# Nanobody design against a YhbY family RNA-binding protein

The target was a YhbY family RNA-binding protein from Erysipelotrichia.

Target sequence: MLSNKDRQELFALSNKLKIRYIIGKDNLSAKVFEMLDKALTANELIKVSINKHAEGEVEFFAKSISEKLGCFLIKIVGRTIVLYRQSPKRKVK

Starting nanobody, numbered sequentially along its chain: EVQLVESGGGLVQTGDSLRLSCAASGSVISISRPAWFRQAPGKQRELVARVISDDTIYYADFAKVRFTISRDTAKQTVYLQMSSLRPEDTAVYYCAVRVAQFEYWGQGTQVTVSS

Predicted complex (target, then binder):
Amino acid sequence: MLSNKDRQELFALSNKLKIRYIIGKDNLSAKVFEMLDKALTANELIKVSINKHAEGEVEFFAKSISEKLGCFLIKIVGRTIVLYRQSPKRKVK
Amino acid sequence: EVQLVESGGGLVQTGDSLRLSCAASGSVISISRPAWFRQAPGKQRELVARVISDDTIYYADFAKVRFTISRDTAKQTVYLQMSSLRPEDTAVYYCAVRVAQFEYWGQGTQVTVSS
Repeated sequence: MLSNKDRQELFALSNKLKIRYIIGKDNLSAKVFEMLDKALTANELIKVSINKHAEGEVEFFAKSISEKLGCFLIKIVGRTIVLYRQSPKRKVK
Repeated sequence: EVQLVESGGGLVQTGDSLRLSCAASGSVISISRPAWFRQAPGKQRELVARVISDDTIYYADFAKVRFTISRDTAKQTVYLQMSSLRPEDTAVYYCAVRVAQFEYWGQGTQVTVSS
């Protein structure tokens, strides 16, 4: 379980992220879930933007992704969501 | 910005124990994966121990029996308990903390083990 302080620290770190994943007309297809699952495994902290071609409110996507992939919703800013999931198998160099 | 400060190094005798500390600024230890590295003169930096998950810790072969990594989230501190120290443990010890894809390093603390 993440504390509010943990969430605040993760959100601050998310502002340093250079890559943002995009959900568009494909909505939450199996391929989109697979892409996000791999992104969370590799990076643990990701940004996902819901563009105008996606059907639904950003809150719907945030809830659906967090429930399906077992990740934490850190913050919603406009139509961008910040997600976090620890990846114990991630290598550290 | 997260900053790490190691302490607890020094000169000790073969067979002694020593506890290294690594204090983190900010409240990041609970969401982090801390590690200790060491670098002896003229050698490459090597991993000593790494917290991989809440239940899983990796130790290098030389450290498996003699060293223990731990953390105290209330104090925002990571520890390396070293026992049965040997001259070959002489090195600068570095704390590293990974939060998501970001990694932070301390300045290092010298440990010298005399015969």

Every structure and binding outcome described here was computed, and none was measured.

## Ser53→Asn and Asp55→Gly

This variant modeled Ser53→Asn with Asp55→Gly in CDR2, and the pair appeared to leave binding about the same. Ser53 had rested against target Pro88. Asn53 also reached target Gln86 and Ser87, hydrogen-bonding to the latter's backbone, but the wider contact brought no evident benefit. Position 55 had no stable contact before or after. The starting sequence remained the working design.

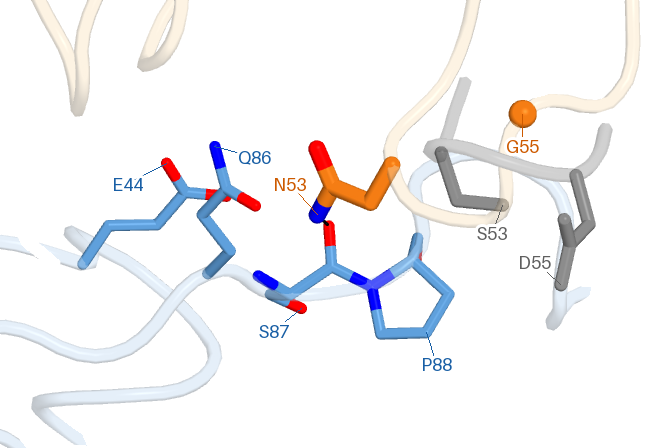
Ser53→Asn and Asp55→Gly, with old side chains in gray, new ones in orange, and target Glu44, Gln86, Ser87 and Pro88 in blue. These views use one predicted model apiece and draw its polar contacts as dashes; the text counts only contacts that most of the models share.

## Ser53→Asn and Asp54→Glu

According to the structural model, Ser53→Asn with Asp54→Glu left binding essentially unaffected. Here Asn53 only grazed target Pro88, and neither acid at position 54 engaged the target consistently. Binder Leu47 and Tyr58 gained contact with target Val92, but neither edit was kept.

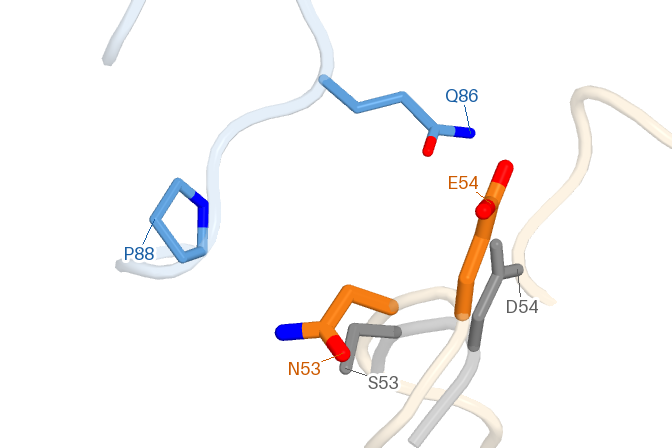
Ser53→Asn and Asp54→Glu, shown with target Gln86 and Pro88.

## Ile31→Phe and Phe102→Tyr

With Ile31→Phe in CDR1 and Phe102→Tyr in CDR3, the binder was predicted to bind less avidly. Phe31 kept the isoleucine's contacts with target Asp6 and Leu10 and spread to Leu2 and Glu9. Tyr102, however, only brushed target Leu13, Lys16 and Leu17, where the phenylalanine had been seated. Neighboring Gln101 also lost its hydrogen bond to the backbone of target Leu45. The CDR3 losses may have outweighed the CDR1 gains, though this variant did not separate the edits. Both were dropped.

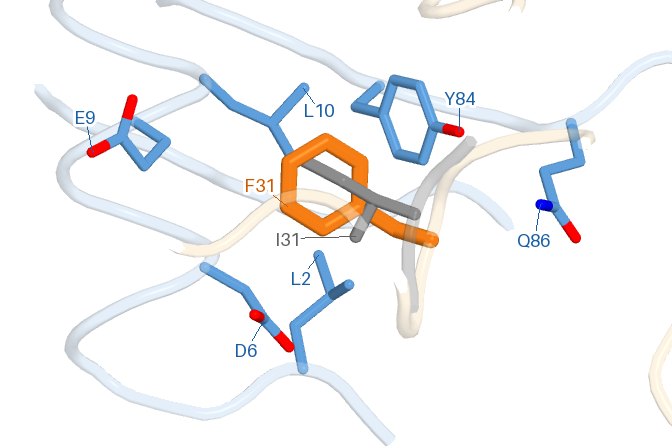
Ile31→Phe, shown with target Leu2, Asp6, Glu9, Leu10, Tyr84 and Gln86.

## Arg98→Asp

The Arg98→Asp form of the binder gripped the target less tightly in the prediction. In CDR3, Arg98 had sat close to the like charge of target Arg90. Asp98 turned that pairing into a salt bridge and also touched target Val92. These seemingly favorable contacts did not explain the decline. Arg98 stayed.

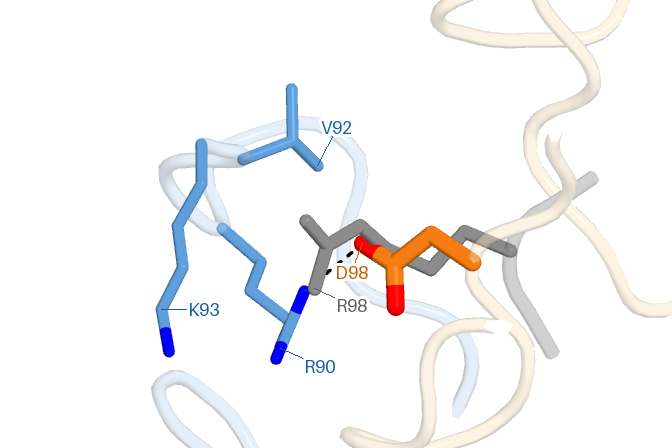
Arg98→Asp, shown with target Arg90, Val92 and Lys93.

## Ser27→Val and Arg50→Ser

Modeled together, Ser27→Val in CDR1 and Arg50→Ser in CDR2 appeared to make little difference to binding. Val27 gave up the serine's contact with target Lys5 and scarcely reached Glu9, while the short Ser50 lost target Val92. New contacts may have compensated, including binder Val28 against target Lys5 and binder Phe37 against target Lys93. The working design was unchanged.

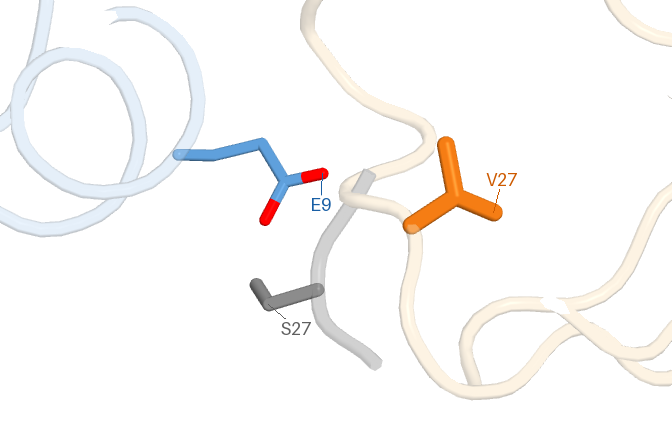
Ser27→Val near target Glu9, with the old binder laid onto the new pose.

## Gln101→Leu

According to the structural model, Gln101→Leu in CDR3 decreased binding sharply. Gln101 had lain against target Leu17 and Asn43 and hydrogen-bonded to the backbone of Leu45. The variant could not be placed reliably on the target, so its contacts were unknown. Leucine has no side-chain amide, and loss of that hydrogen bond was a plausible cause. Gln101 was retained.

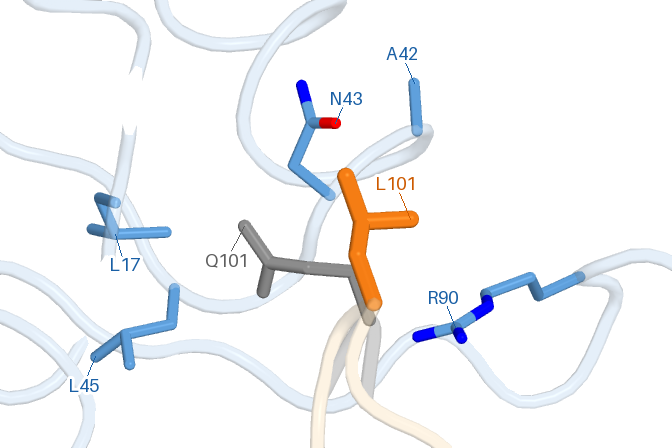
Gln101→Leu, shown with target Leu17, Ala42, Asn43, Leu45 and Arg90.

## Ser53→His

With Ser53→His, the binder was expected to bind much as before. The histidine kept the contact with target Pro88 and added Gln86. As with asparagine, a larger side chain beside this target loop offered no clear advantage, and the serine stayed.

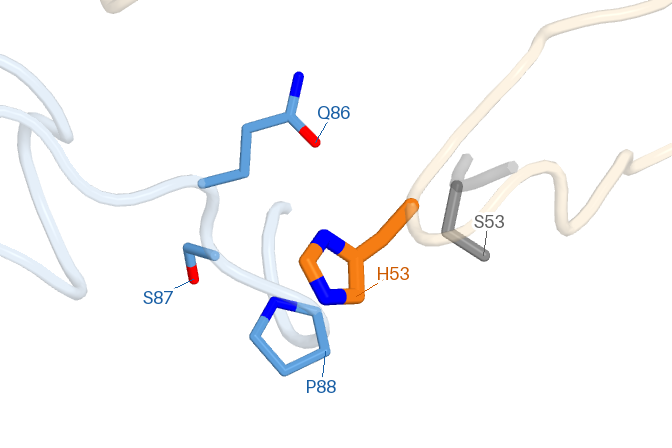
Ser53→His, shown with target Gln86, Ser87 and Pro88.

## Val99→Ile

The Val99→Ile form was predicted to grip the target more tightly. Both residues at this CDR3 position leaned on target Leu13, which lay in a helix. Isoleucine adds a carbon while keeping valine's β-branch, so it may have fitted that hydrophobic surface more fully. Elsewhere, binder Tyr58 gained contact with target Val92, and the backbone of binder Ile31 lost its hydrogen bond to target Tyr84. This variant became the working design.

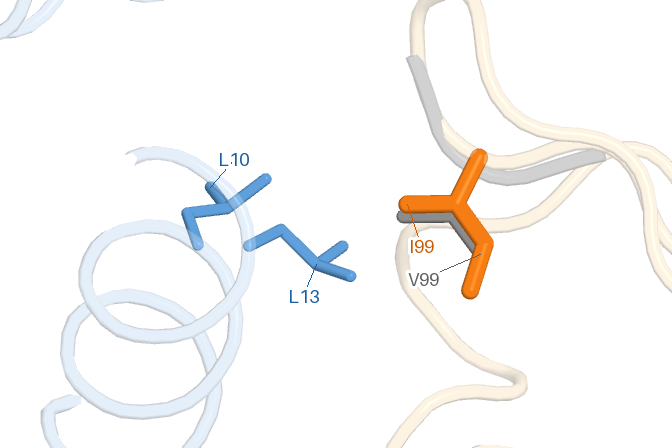
Val99→Ile, shown with target Leu10 and Leu13.

## Asp54→Glu and Asp55→Gly

The edits modeled here were Asp54→Glu and Asp55→Gly, and they appeared to leave binding largely unaffected. Neither CDR2 position held a lasting contact with the target in either form, which probably explained why lengthening one acid and removing the other mattered little. Neither edit was carried forward.

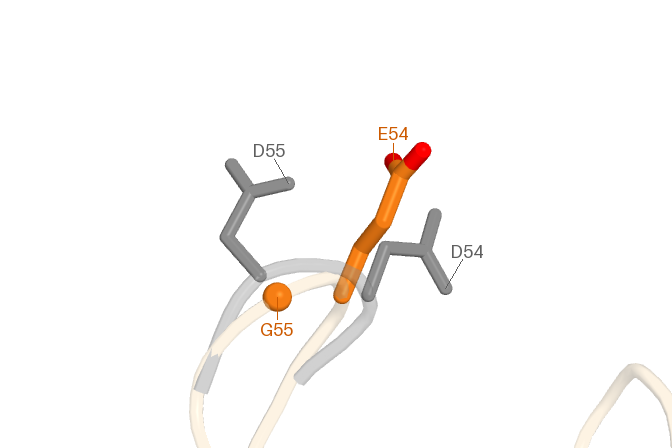
Asp54→Glu and Asp55→Gly, with no target residue close enough to be drawn.

## Phe102→Tyr

In the structural model, Phe102→Tyr on its own decreased binding. Phe102 had covered target Leu13, Lys16 and Leu17. Tyr102 retained only Leu13, although it added a hydrogen bond to that residue's backbone. Both variants carrying this tyrosine lost packing here, suggesting that the polar hydroxyl kept the ring from settling onto a largely nonpolar patch. Phe102 stayed.

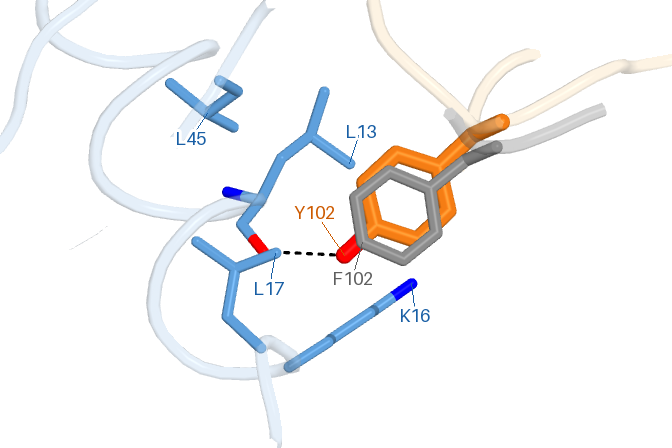
Phe102→Tyr, shown with target Leu13, Lys16, Leu17 and Leu45.

## Ile31→Arg and Arg98→Leu

With Ile31→Arg and Arg98→Leu, the binder was computed to bind about as avidly as the working design. Arg31 kept target Asp6 but traded Leu10 for Leu2 and a hydrogen bond to the backbone of Met1. Leu98 lay along target Arg90 and Lys91, whereas the arginine had only skimmed Lys91. The edits may each have been neutral or may have offset one another, and neither was kept.

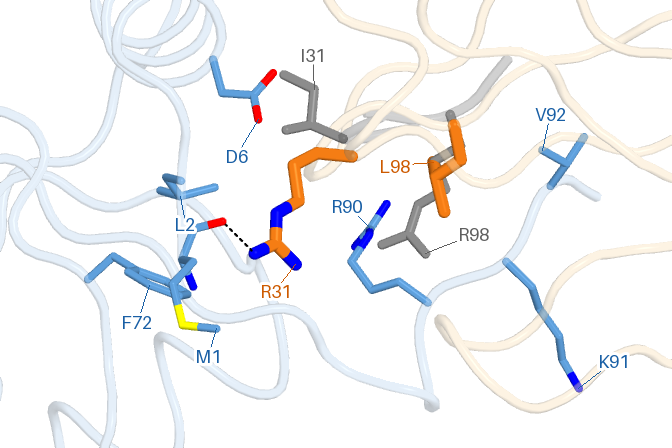
Ile31→Arg and Arg98→Leu, shown with target Met1, Leu2, Asp6, Arg90, Lys91 and Val92.

## Ile99→Leu and Ala100→Asp

The form carrying Ile99→Leu and Ala100→Asp had a far weaker predicted grip. Ile99 and Ala100 had made hydrophobic contact with target Leu13 and Leu45, respectively, but the variant yielded no trustworthy bound arrangement. Burying a carboxylate against Leu45 would probably be costly, and moving the branch point at position 99 could also have spoiled the fit. Their shares could not be separated, and both edits were dropped.

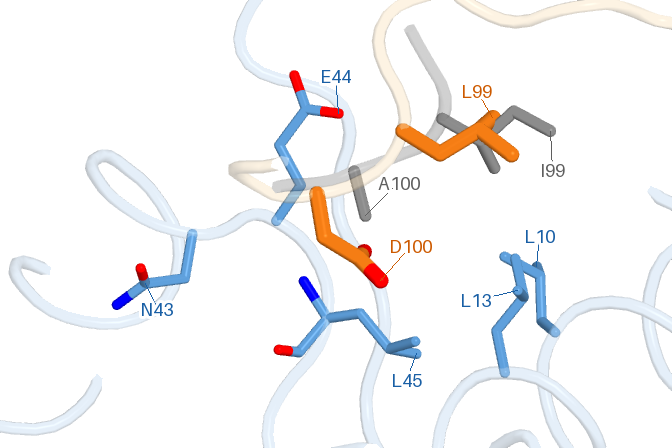
Ile99→Leu and Ala100→Asp, with the variant laid onto the earlier design's pose beside target Leu10, Leu13, Asn43, Glu44 and Leu45.

## Arg33→Tyr and Ile52→Leu

When Arg33→Tyr in CDR1 and Ile52→Leu in CDR2 were modeled, they appeared to enhance binding. Arg33 had formed a salt bridge with target Glu44 and a hydrogen bond to the backbone of Ser87. Tyr33 instead pressed against target Glu44 and Gln86 and hydrogen-bonded to both, so a ring with a polar tip may have suited this site better than a charge.

Leu52 lost the isoleucine's contact with target Val92 and only grazed Arg90. Binder Ser53 gained a hydrogen bond to the target backbone at Ser87, while binder Arg50 lost its own at Val92. The gain belonged to the pair, and both edits joined Ile99 in the working design.

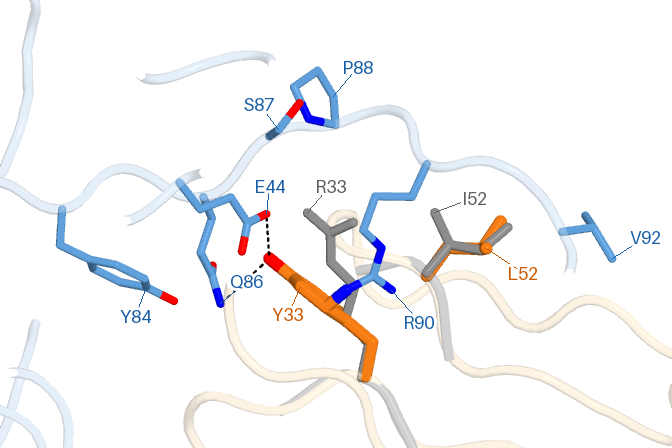
Arg33→Tyr and Ile52→Leu, shown with target Glu44, Gln86, Ser87, Arg90 and Val92.

## Ser32→Ala and Glu103→Asp

According to the structural model, Ser32→Ala in CDR1 with Glu103→Asp in CDR3 increased binding. Position 32 made no persistent target contact in either form. Glu103 had formed a salt bridge with target Lys93, whereas the shorter Asp103 hydrogen-bonded to that residue's backbone and lay against Val92. Binder Ala35 and Phe37 also closed onto target Val92, though binder Arg50 came near the like charge of target Lys91. A snugger seat for the target's C-terminal tail was a possible explanation, and Ala32 could have contributed indirectly. Both edits entered the working design.

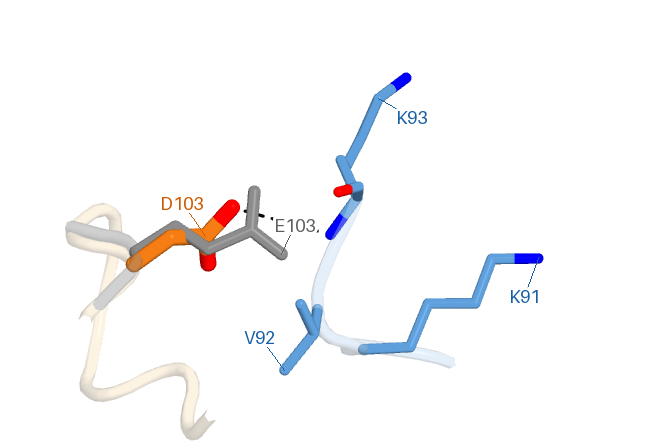
Glu103→Asp, shown with target Lys91, Val92 and Lys93.

## Asp54→Tyr and Ile99→Leu

With Asp54→Tyr and Ile99→Leu, the binder was predicted to bind far less avidly. Position 54 exchanged a glancing contact with target Lys89 for another with Gln86, and Leu99 still met target Leu13, so the local contacts did little to explain the drop. Elsewhere, binder Ser53 lost hydrogen bonds to the target backbone at Ser87 and Lys89, and binder Ala35 left target Val92. Both Leu99 variants fared very poorly, which cast suspicion on leucine without isolating it. Neither edit was kept.

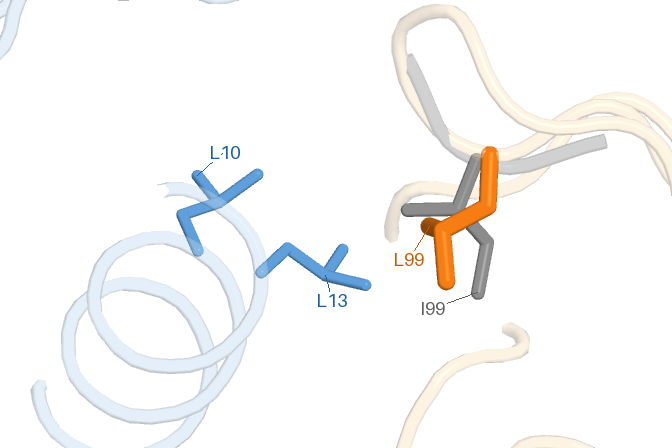
Ile99→Leu, shown with target Leu10 and Leu13.

## Tyr33→Arg and Ser53→Asn

The form with Tyr33→Arg and Ser53→Asn gripped the target less tightly in the model. The restored arginine hardly reached target Gln86 and did not recover its salt bridge with Glu44. Asn53 hydrogen-bonded to target Glu44 and the Ser87 backbone, but lost the serine's bonds to the backbone of Lys89 and Arg90. Earlier Asn53 variants had been neutral, which pointed toward loss of the tyrosine, although Ser53 had since become more involved and either edit could have mattered. The working design was retained.

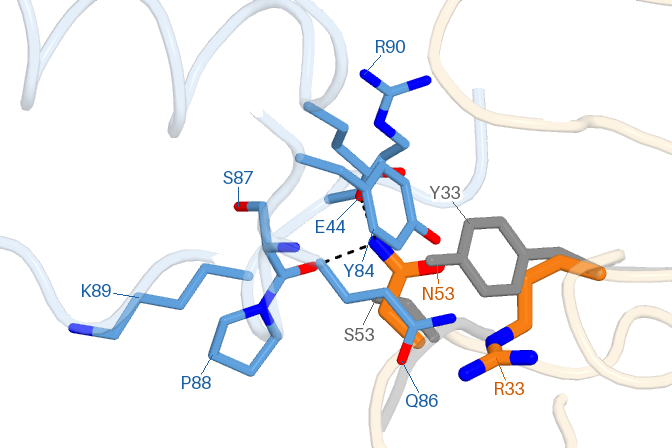
Tyr33→Arg and Ser53→Asn, shown with target Glu44, Gln86, Ser87, Pro88, Lys89 and Arg90.

## The resulting design

The best design carried Ser32→Ala, Arg33→Tyr, Ile52→Leu, Val99→Ile and Glu103→Asp. Its predicted binding was far better than that of the starting nanobody, and its interface was modeled with confidence.

Final sequence: EVQLVESGGGLVQTGDSLRLSCAASGSVISIAYPAWFRQAPGKQRELVARVLSDDTIYYADFAKVRFTISRDTAKQTVYLQMSSLRPEDTAVYYCAVRIAQFDYWGQGTQVTVSS

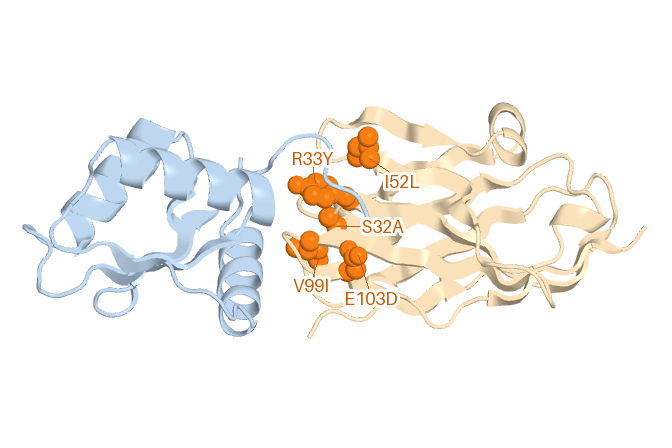
The whole final complex, with the target in pale blue, the binder in pale orange, and side chains that differ from the start as orange spheres.

## What the predictions favored

Against target Leu13, Leu17 and Leu45, the predictions favored a closely fitted CDR3: β-branched isoleucine at 99, small nonpolar alanine at 100, a glutamine at 101 able to hydrogen-bond to the Leu45 backbone, and an unsubstituted phenyl ring at 102.

Around target Glu44 and the C-terminal loop, they favored packing combined with hydrogen bonds, often to the target backbone. Binder Tyr33 engaged target Glu44 and Gln86, the small Ser53 bonded along the loop, and the short Asp103 held the backbone of target Lys93, though Tyr33 and Asp103 each arrived with a partner edit. Binder Ala35, Phe37, Ala96 and Trp105 supplied a nonpolar seat for target Val92. Variants at binder positions 27, 50 and 55 changed little.

The edits to avoid, by these predictions, were leucine at 101, tyrosine at 102 and aspartate at 98. On the less certain evidence of paired edits, so were leucine at 99, aspartate at 100, tyrosine at 54 and a return to arginine at 33. Charge pairing alone was a poor guide: the salt bridge added at 98 accompanied weaker predicted binding, while the favored design gave up those at 33 and 103 for close packing and hydrogen bonds.